# Minibinder substitutions against ribosomal protein uL22

The target was large ribosomal subunit protein uL22 from Poribacteria bacterium.

Target sequence: MSARAVAKNAPLSAQKVRLVADLVRNKTVNEAVDLLHYNGNRASHIVGRLLKSAVANAEELDATEAWHEGADLDPDALFVKKIFVDEGVTMKRIRPRARGMAFRVLRRRCHITLEVDDR

Starting binder sequence: SPDDQLDTELPEDDPEELRRVYEEKMGEAKKRMDELRAEGASKKRKRKIWMLILELLVVYGDLRQ

Backbone model:
């Protein structure tokens, strides 16, 4: 049983997040921390938050003896087993202006799933 | 008392001080993790420092934005 975290409606395009997802996929958590720090952009920060959440979920499974049928969680062996990004709903907003002028503002969103495991 | 004062508190007002304190605390945490590995410390002890490292990453990212 792996540990999973999801960020829904992240305020970034899926394309930008996939670049960071590719960077950390199959990296240990220790390696991913360094990569996210040095990469340093908004997508890296969001993935970093998600990584911390997935690790916290693994810790909870370990504390309840649900981690791989009661095996001890090893921090040094935990790695990003899965990370993928789905496109979310693009927000279309119409902002009224004087004289009836209106224009659309498009806000791209995505959903990010990150899974950590030690096997 | 080797590592009882490790925390994730970072200065908020000065970007250069933020970076300096972050690098200092992250360096101390990683050094402590290396010491724990070398002495064969329990996973529970390593986990405490490990979660602090993750918290430092997130807090630094929050404040740097």
């Amino acid at each position: 049983m792996s540990a999973r975290a999801v960020a829904k409606n992240a305020p970034l395009s899926a394309q930008k997040v996939r670049l960071v997802a590719d960077l950390v996929r199959n990296k240990t958590v220790n390696e991913a921390v360094d990569l996210l720090h040095y990469n340093g952009n908004r997508a890296s920060h969001i993935v970093g938050r998600l990584l911390k959440s997935a690790v916290a979920n693994a810790e909870e499974l370990d504390a309840t003896e649900a981690w791989h049928e009661g095996a001890d969680l090893d921090p040094d062996a935990l790695f990003v087993k899965k990370i993928f990004v789905d496109e979310g709903v693009t927000m279309k907003r119409i902002r009224p202006r004087a004289r009836g002028m209106a224009f659309r503002v498009l806000r791209r969103r995505c959903h990010i799933t990150l899974e950590v495991d030690d096997r | 008392s080797p590592d009882d004062q490790l925390d994730t508190e970072l200065p908020e007002d000065d970007p250069e001080e933020l970076r300096r304190v972050y690098e200092e605390k992250m360096g101390e945490a990683k050094k402590r993790m290396d010491e724990l590995r070398a002495e064969g410390a329990s996973k529970k002890r390593k986990r405490k420092i490990w979660m602090l490292i993750l918290e430092l990453l997130v807090v630094y990212g929050d404040l740097r934005q």

All structures here were modeled, and every effect on binding is a prediction rather than a measurement.

## R37Y

The R37Y mutant's affinity was estimated to be far lower than that of the parent sequence, here the starting binder. Arg37, in the binder's first helix, had formed a salt bridge with Asp76 in a target loop. Tyrosine cannot supply that charge, but the mutant could not be placed reliably, so its contacts were unknown.

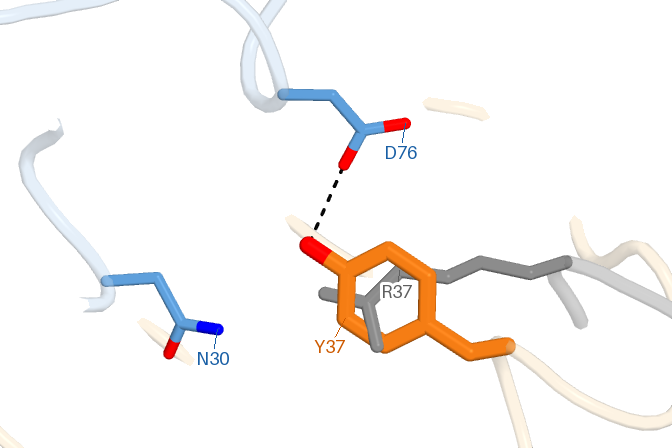
R37Y near target Asn30 and Asp76, with the old side chain in gray, the new one in orange and target residues in blue. Here and below, any dashes link polar atoms that lie close in one sampled model; a bond that most other predictions lack is treated as absent in the text.

## R37A

R37A in the binder weakened predicted binding. Alanine lost the salt bridge to target Asp76 and made no lasting contact in its place. The penalty was smaller than with tyrosine, suggesting that a bulky ring added a cost beyond the missing charge.

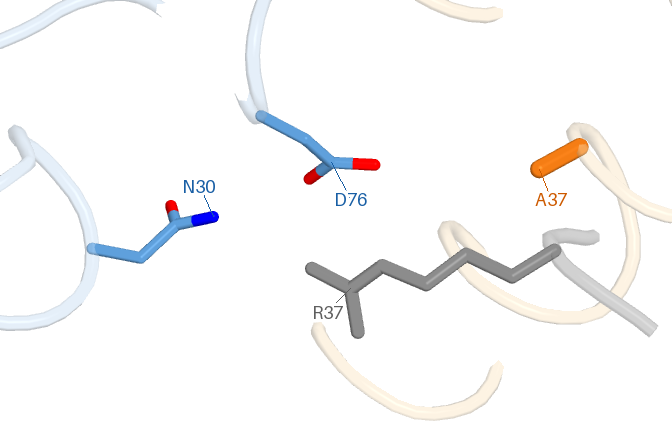
R37A beside target Asn30 and Asp76.

## R47Y and L54E

With R47Y and L54E, the modeled interaction suffered badly. In the binder's second helix, Arg47 had bridged to target Glu59 and Asp62, while Leu54 had nestled against target Leu51, Lys52 and Val55. Losing the bridges and putting a charge on a greasy surface could each have hurt, but no dependable bound structure emerged.

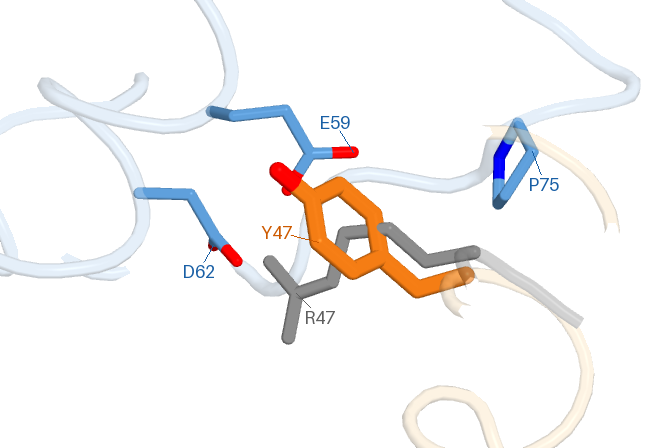
R47Y, laid onto the parent's pose, with target Glu59, Asp62 and Pro75.

## E12K and K46I

After E12K and K46I, the binder showed a predicted gain in affinity over the parent sequence. Binder position 12, in a loop, made no steady target contact with either side chain. In the second helix, Lys46 had paired with target Asp76, whereas Ile46 only grazed target Pro75. That salt bridge was evidently dispensable, though the contacts did not explain the gain and neither substitution could be credited alone. This mutant became the parent sequence.

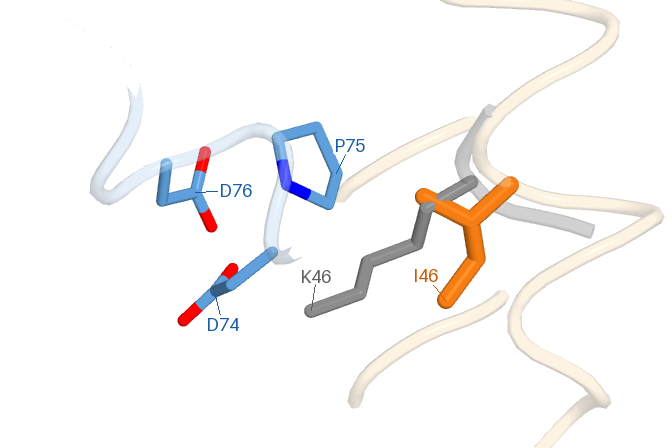
K46I near target Asp74, Pro75 and Asp76.

## L57R

L57R made predicted binding much weaker. Leu57, in the binder's second helix, had rested against target Val33, Leu36 and His37, and arginine kept only Val33. The salt bridge from binder Lys30 to target Asp34 also disappeared. A long, charged side chain probably suited this largely nonpolar patch poorly.

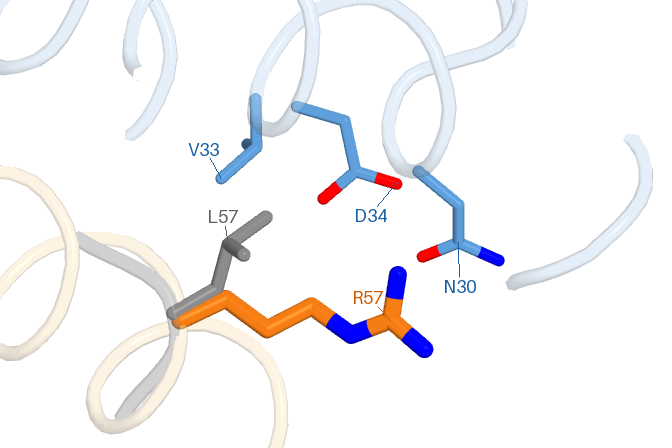
L57R with target Asn30, Val33 and Asp34, the old binder laid onto the new pose.

## L57A

The L57A mutant's affinity was estimated to be well below the parent's. Alanine merely brushed target Val33, and binder Leu54 lost contact with target Leu51 and Lys52. Being nonpolar was apparently insufficient without the reach to cover the patch.

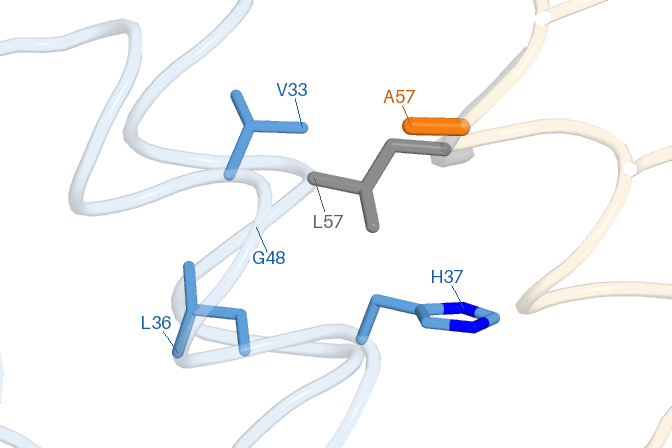
L57A with target Val33, Leu36, His37 and Gly48.

## V58E and D62N

V58E and D62N, both late in the binder's second helix, sharply weakened modeled binding. Glu58 kept valine's contacts with target Arg49 and Lys52 and added a salt bridge to Lys52. Binder Asp62 had held a hydrogen bond to target His45 and a salt bridge to Arg49, but asparagine managed only a hydrogen bond to Arg49. The new bridge may not have repaid these losses, although neither substitution was tested alone.

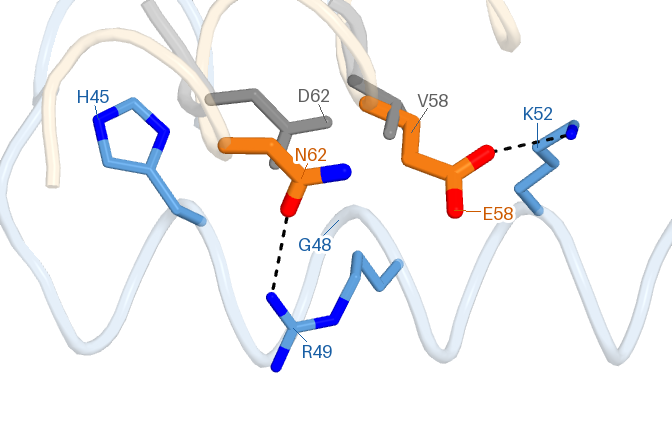
V58E and D62N with target His45, Gly48, Arg49 and Lys52.

## L57F

The predicted interaction suffered with L57F, though less than with arginine or alanine. Phenylalanine retained target Val33, Leu36 and His37 and also reached Gly48, but binder Leu54 lost target Leu51. The ring probably offered suitable chemistry in a shape that disturbed the neighboring packing.

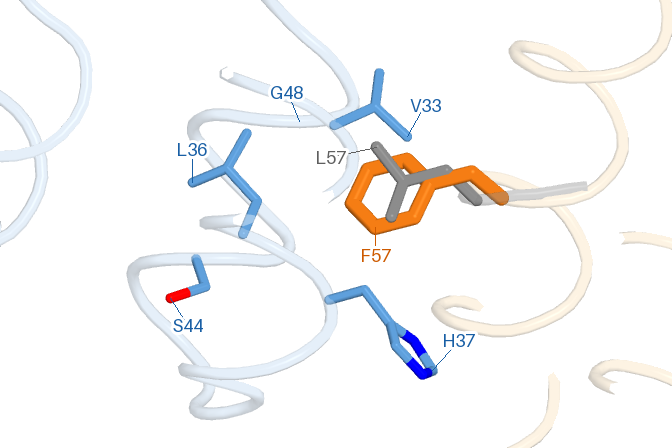
L57F with target Val33, Leu36, His37, Ser44 and Gly48.

## R37K and L57R

After R37K and L57R, the binder showed a large computed loss in affinity, and its pose shifted. Binder Lys37 kept the positive charge but not the bridge to target Asp76. Binder Arg57 touched target Val33 and hydrogen-bonded to Asn30, abandoning Leu36 and His37. L57R had been very costly alone, so lysine's share of the loss remained unclear.

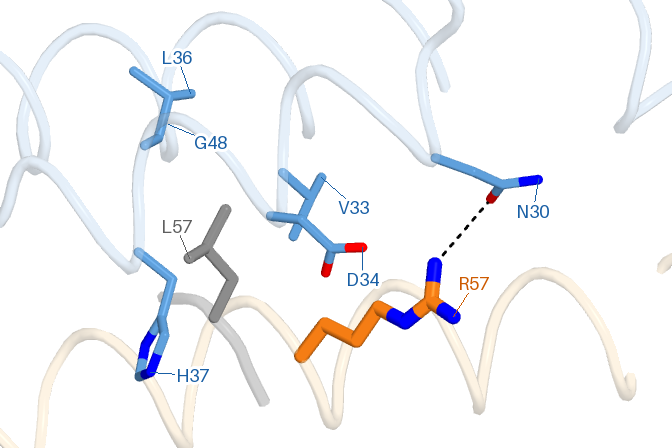
L57R with target Asn30, Val33, Asp34, Leu36, His37 and Gly48.

## D62S and R64I

D62S and R64I made predicted binding far weaker. Near the binder's C-terminus, Ser62 lost aspartate's bonds to target His45 and Arg49, keeping just a glancing contact with His45. Ile64 could not reproduce arginine's hydrogen bond to the backbone of target Gly40. Both mutants that neutralized binder Asp62 fared poorly, hinting that its charge mattered, but each carried another substitution.

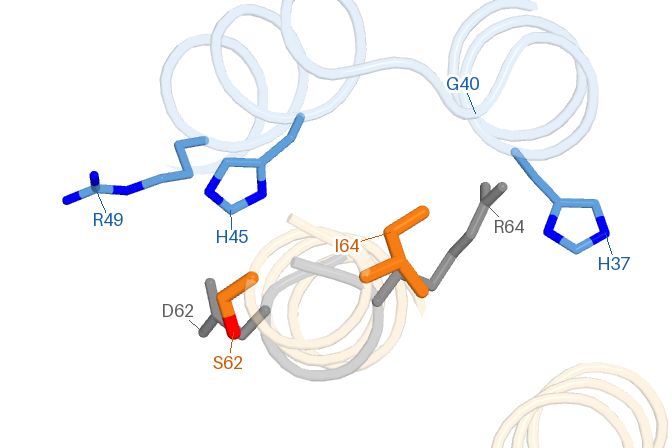
R64I and D62S with target His37, Gly40, His45 and Arg49.

## E23Q

The E23Q mutant's affinity was estimated to be close to that of the parent sequence, which was retained. Glutamate and glutamine at this first-helix position both only skimmed target His37, so the charge appeared to matter little.

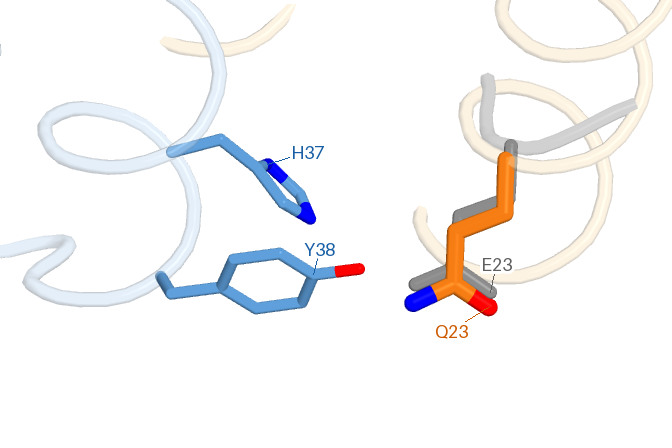
E23Q near target His37 and Tyr38.

## R37F and L57E

R37F and L57E in the binder greatly weakened predicted binding. The pair removed the arginine that bridged to target Asp76 and put a carboxylate where leucine had met target Val33, Leu36 and His37. Either could have been responsible, and the bound structure was too uncertain to interpret.

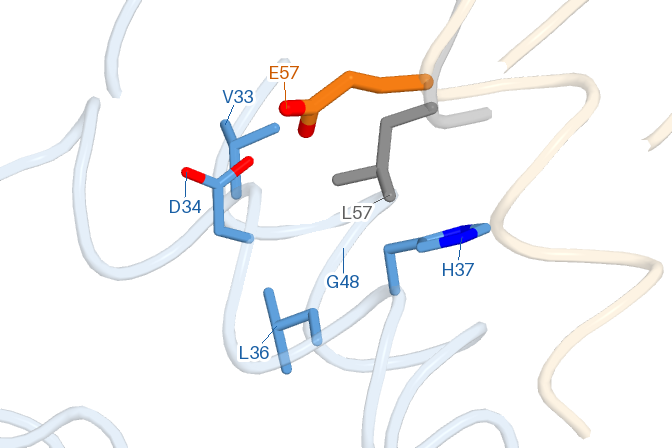
L57E, laid onto the parent's pose, with target Val33, Asp34, Leu36, His37 and Gly48.

## R19E

The modeled interaction benefited from R19E. Arg19, in the binder's first helix, had made no persistent target contact, whereas glutamate formed a hydrogen bond with target His37. A carboxylate is a good acceptor for a histidine NH, which may have outweighed the backbone hydrogen bonds lost at target Leu73 and Gly40. R19E was carried into the parent sequence.

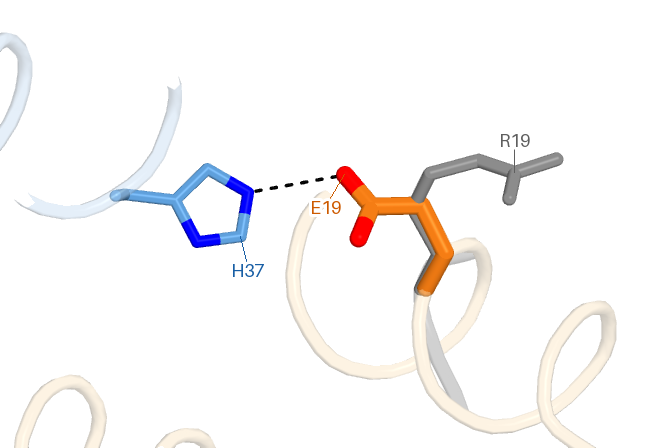
R19E with target His37.

## W50L

After W50L, the binder showed a predicted gain in affinity. Trp50, in the second helix, had contacted target Val29, Val55, Pro75 and Leu78 and hydrogen-bonded to Asn30. Leucine kept only Val29 and Pro75. However, binder Arg37 gained packing against target Asp76, and binder Lys43 against Asp74 and Pro75, so the smaller side chain may have let the binder settle against this loop. This mutant became the new parent sequence.

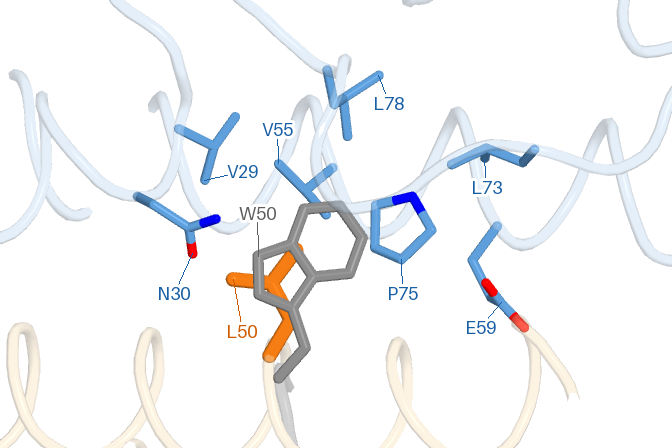
W50L with target Val29, Asn30, Val55, Glu59, Leu73, Pro75 and Leu78.

## L54N

L54N made computed binding much weaker. Binder Leu54 had lain among target Val29, Leu51, Lys52 and Val55. Asparagine is similar in size but polar, and burying its amide there was probably costly. The mutant had no trustworthy placement from which to confirm this.

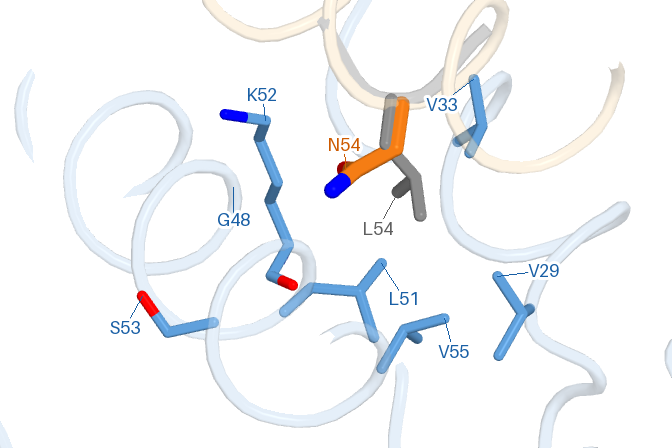
L54N, laid onto the parent's pose, with target Val29, Val33, Gly48, Leu51, Lys52, Ser53 and Val55.

## R37Y and E55W

The affinity of the R37Y and E55W mutant was estimated to be far below the parent's. Binder Tyr37 still touched target Asp76, and Trp55, in the second helix, still touched target Lys52, but both salt bridges were gone. So was the hydrogen bond from binder Glu19 to target His37. Aromatic contact apparently did not replace charge pairing, though R37Y's earlier large penalty left the effect of E55W unresolved.

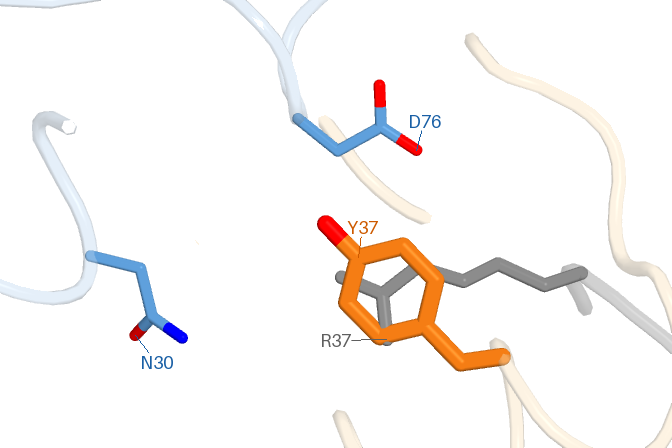
R37Y with target Asn30 and Asp76.

## Final design

The best design combined E12K, R19E, K46I and W50L. It was predicted to bind far better than the starting binder, with a confidently modeled interface.

Final binder sequence: SPDDQLDTELPKDDPEELERVYEEKMGEAKKRMDELRAEGASKKRIRKILMLILELLVVYGDLRQ

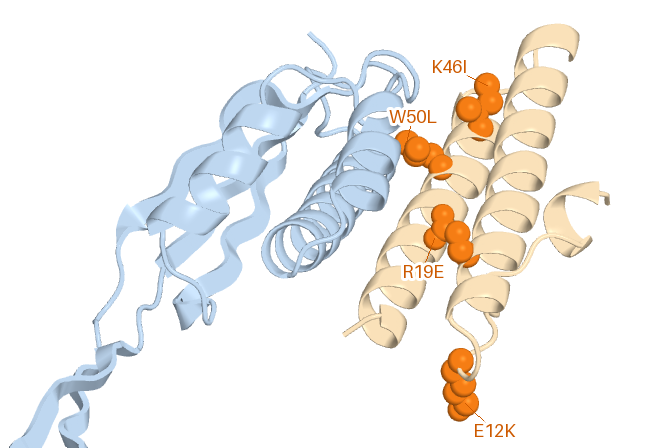
The final complex, with the target in pale blue, the binder in pale orange and side chains that differ from the start as orange spheres.

## What the target wants

The predictions favored a nonpolar core of medium-sized side chains on the binder's second helix: Leu50 against target Val29 and Pro75, Leu54 against Val29, Leu51, Lys52 and Val55, and Leu57 against Val33, Leu36 and His37. Leucine outperformed the larger aromatics tried at positions 50 and 57, even though they touched more of the target.

Around that core, they favored binder Arg37 paired with target Asp76, and binder Glu19 hydrogen-bonded to target His37. Binder Arg47 (facing target Glu59, Asp62 and Asp72), binder Glu55 (facing target Lys52) and binder Asp62 (facing target His45 and Arg49) also looked worth keeping, although they were only changed alongside other positions. Binder position 23 tolerated glutamine, and position 46 did not need its salt bridge.

The predictions argued against polar or charged side chains at binder positions 54 and 57, shrinking Leu57 to alanine, and replacing Arg37, especially with an aromatic ring.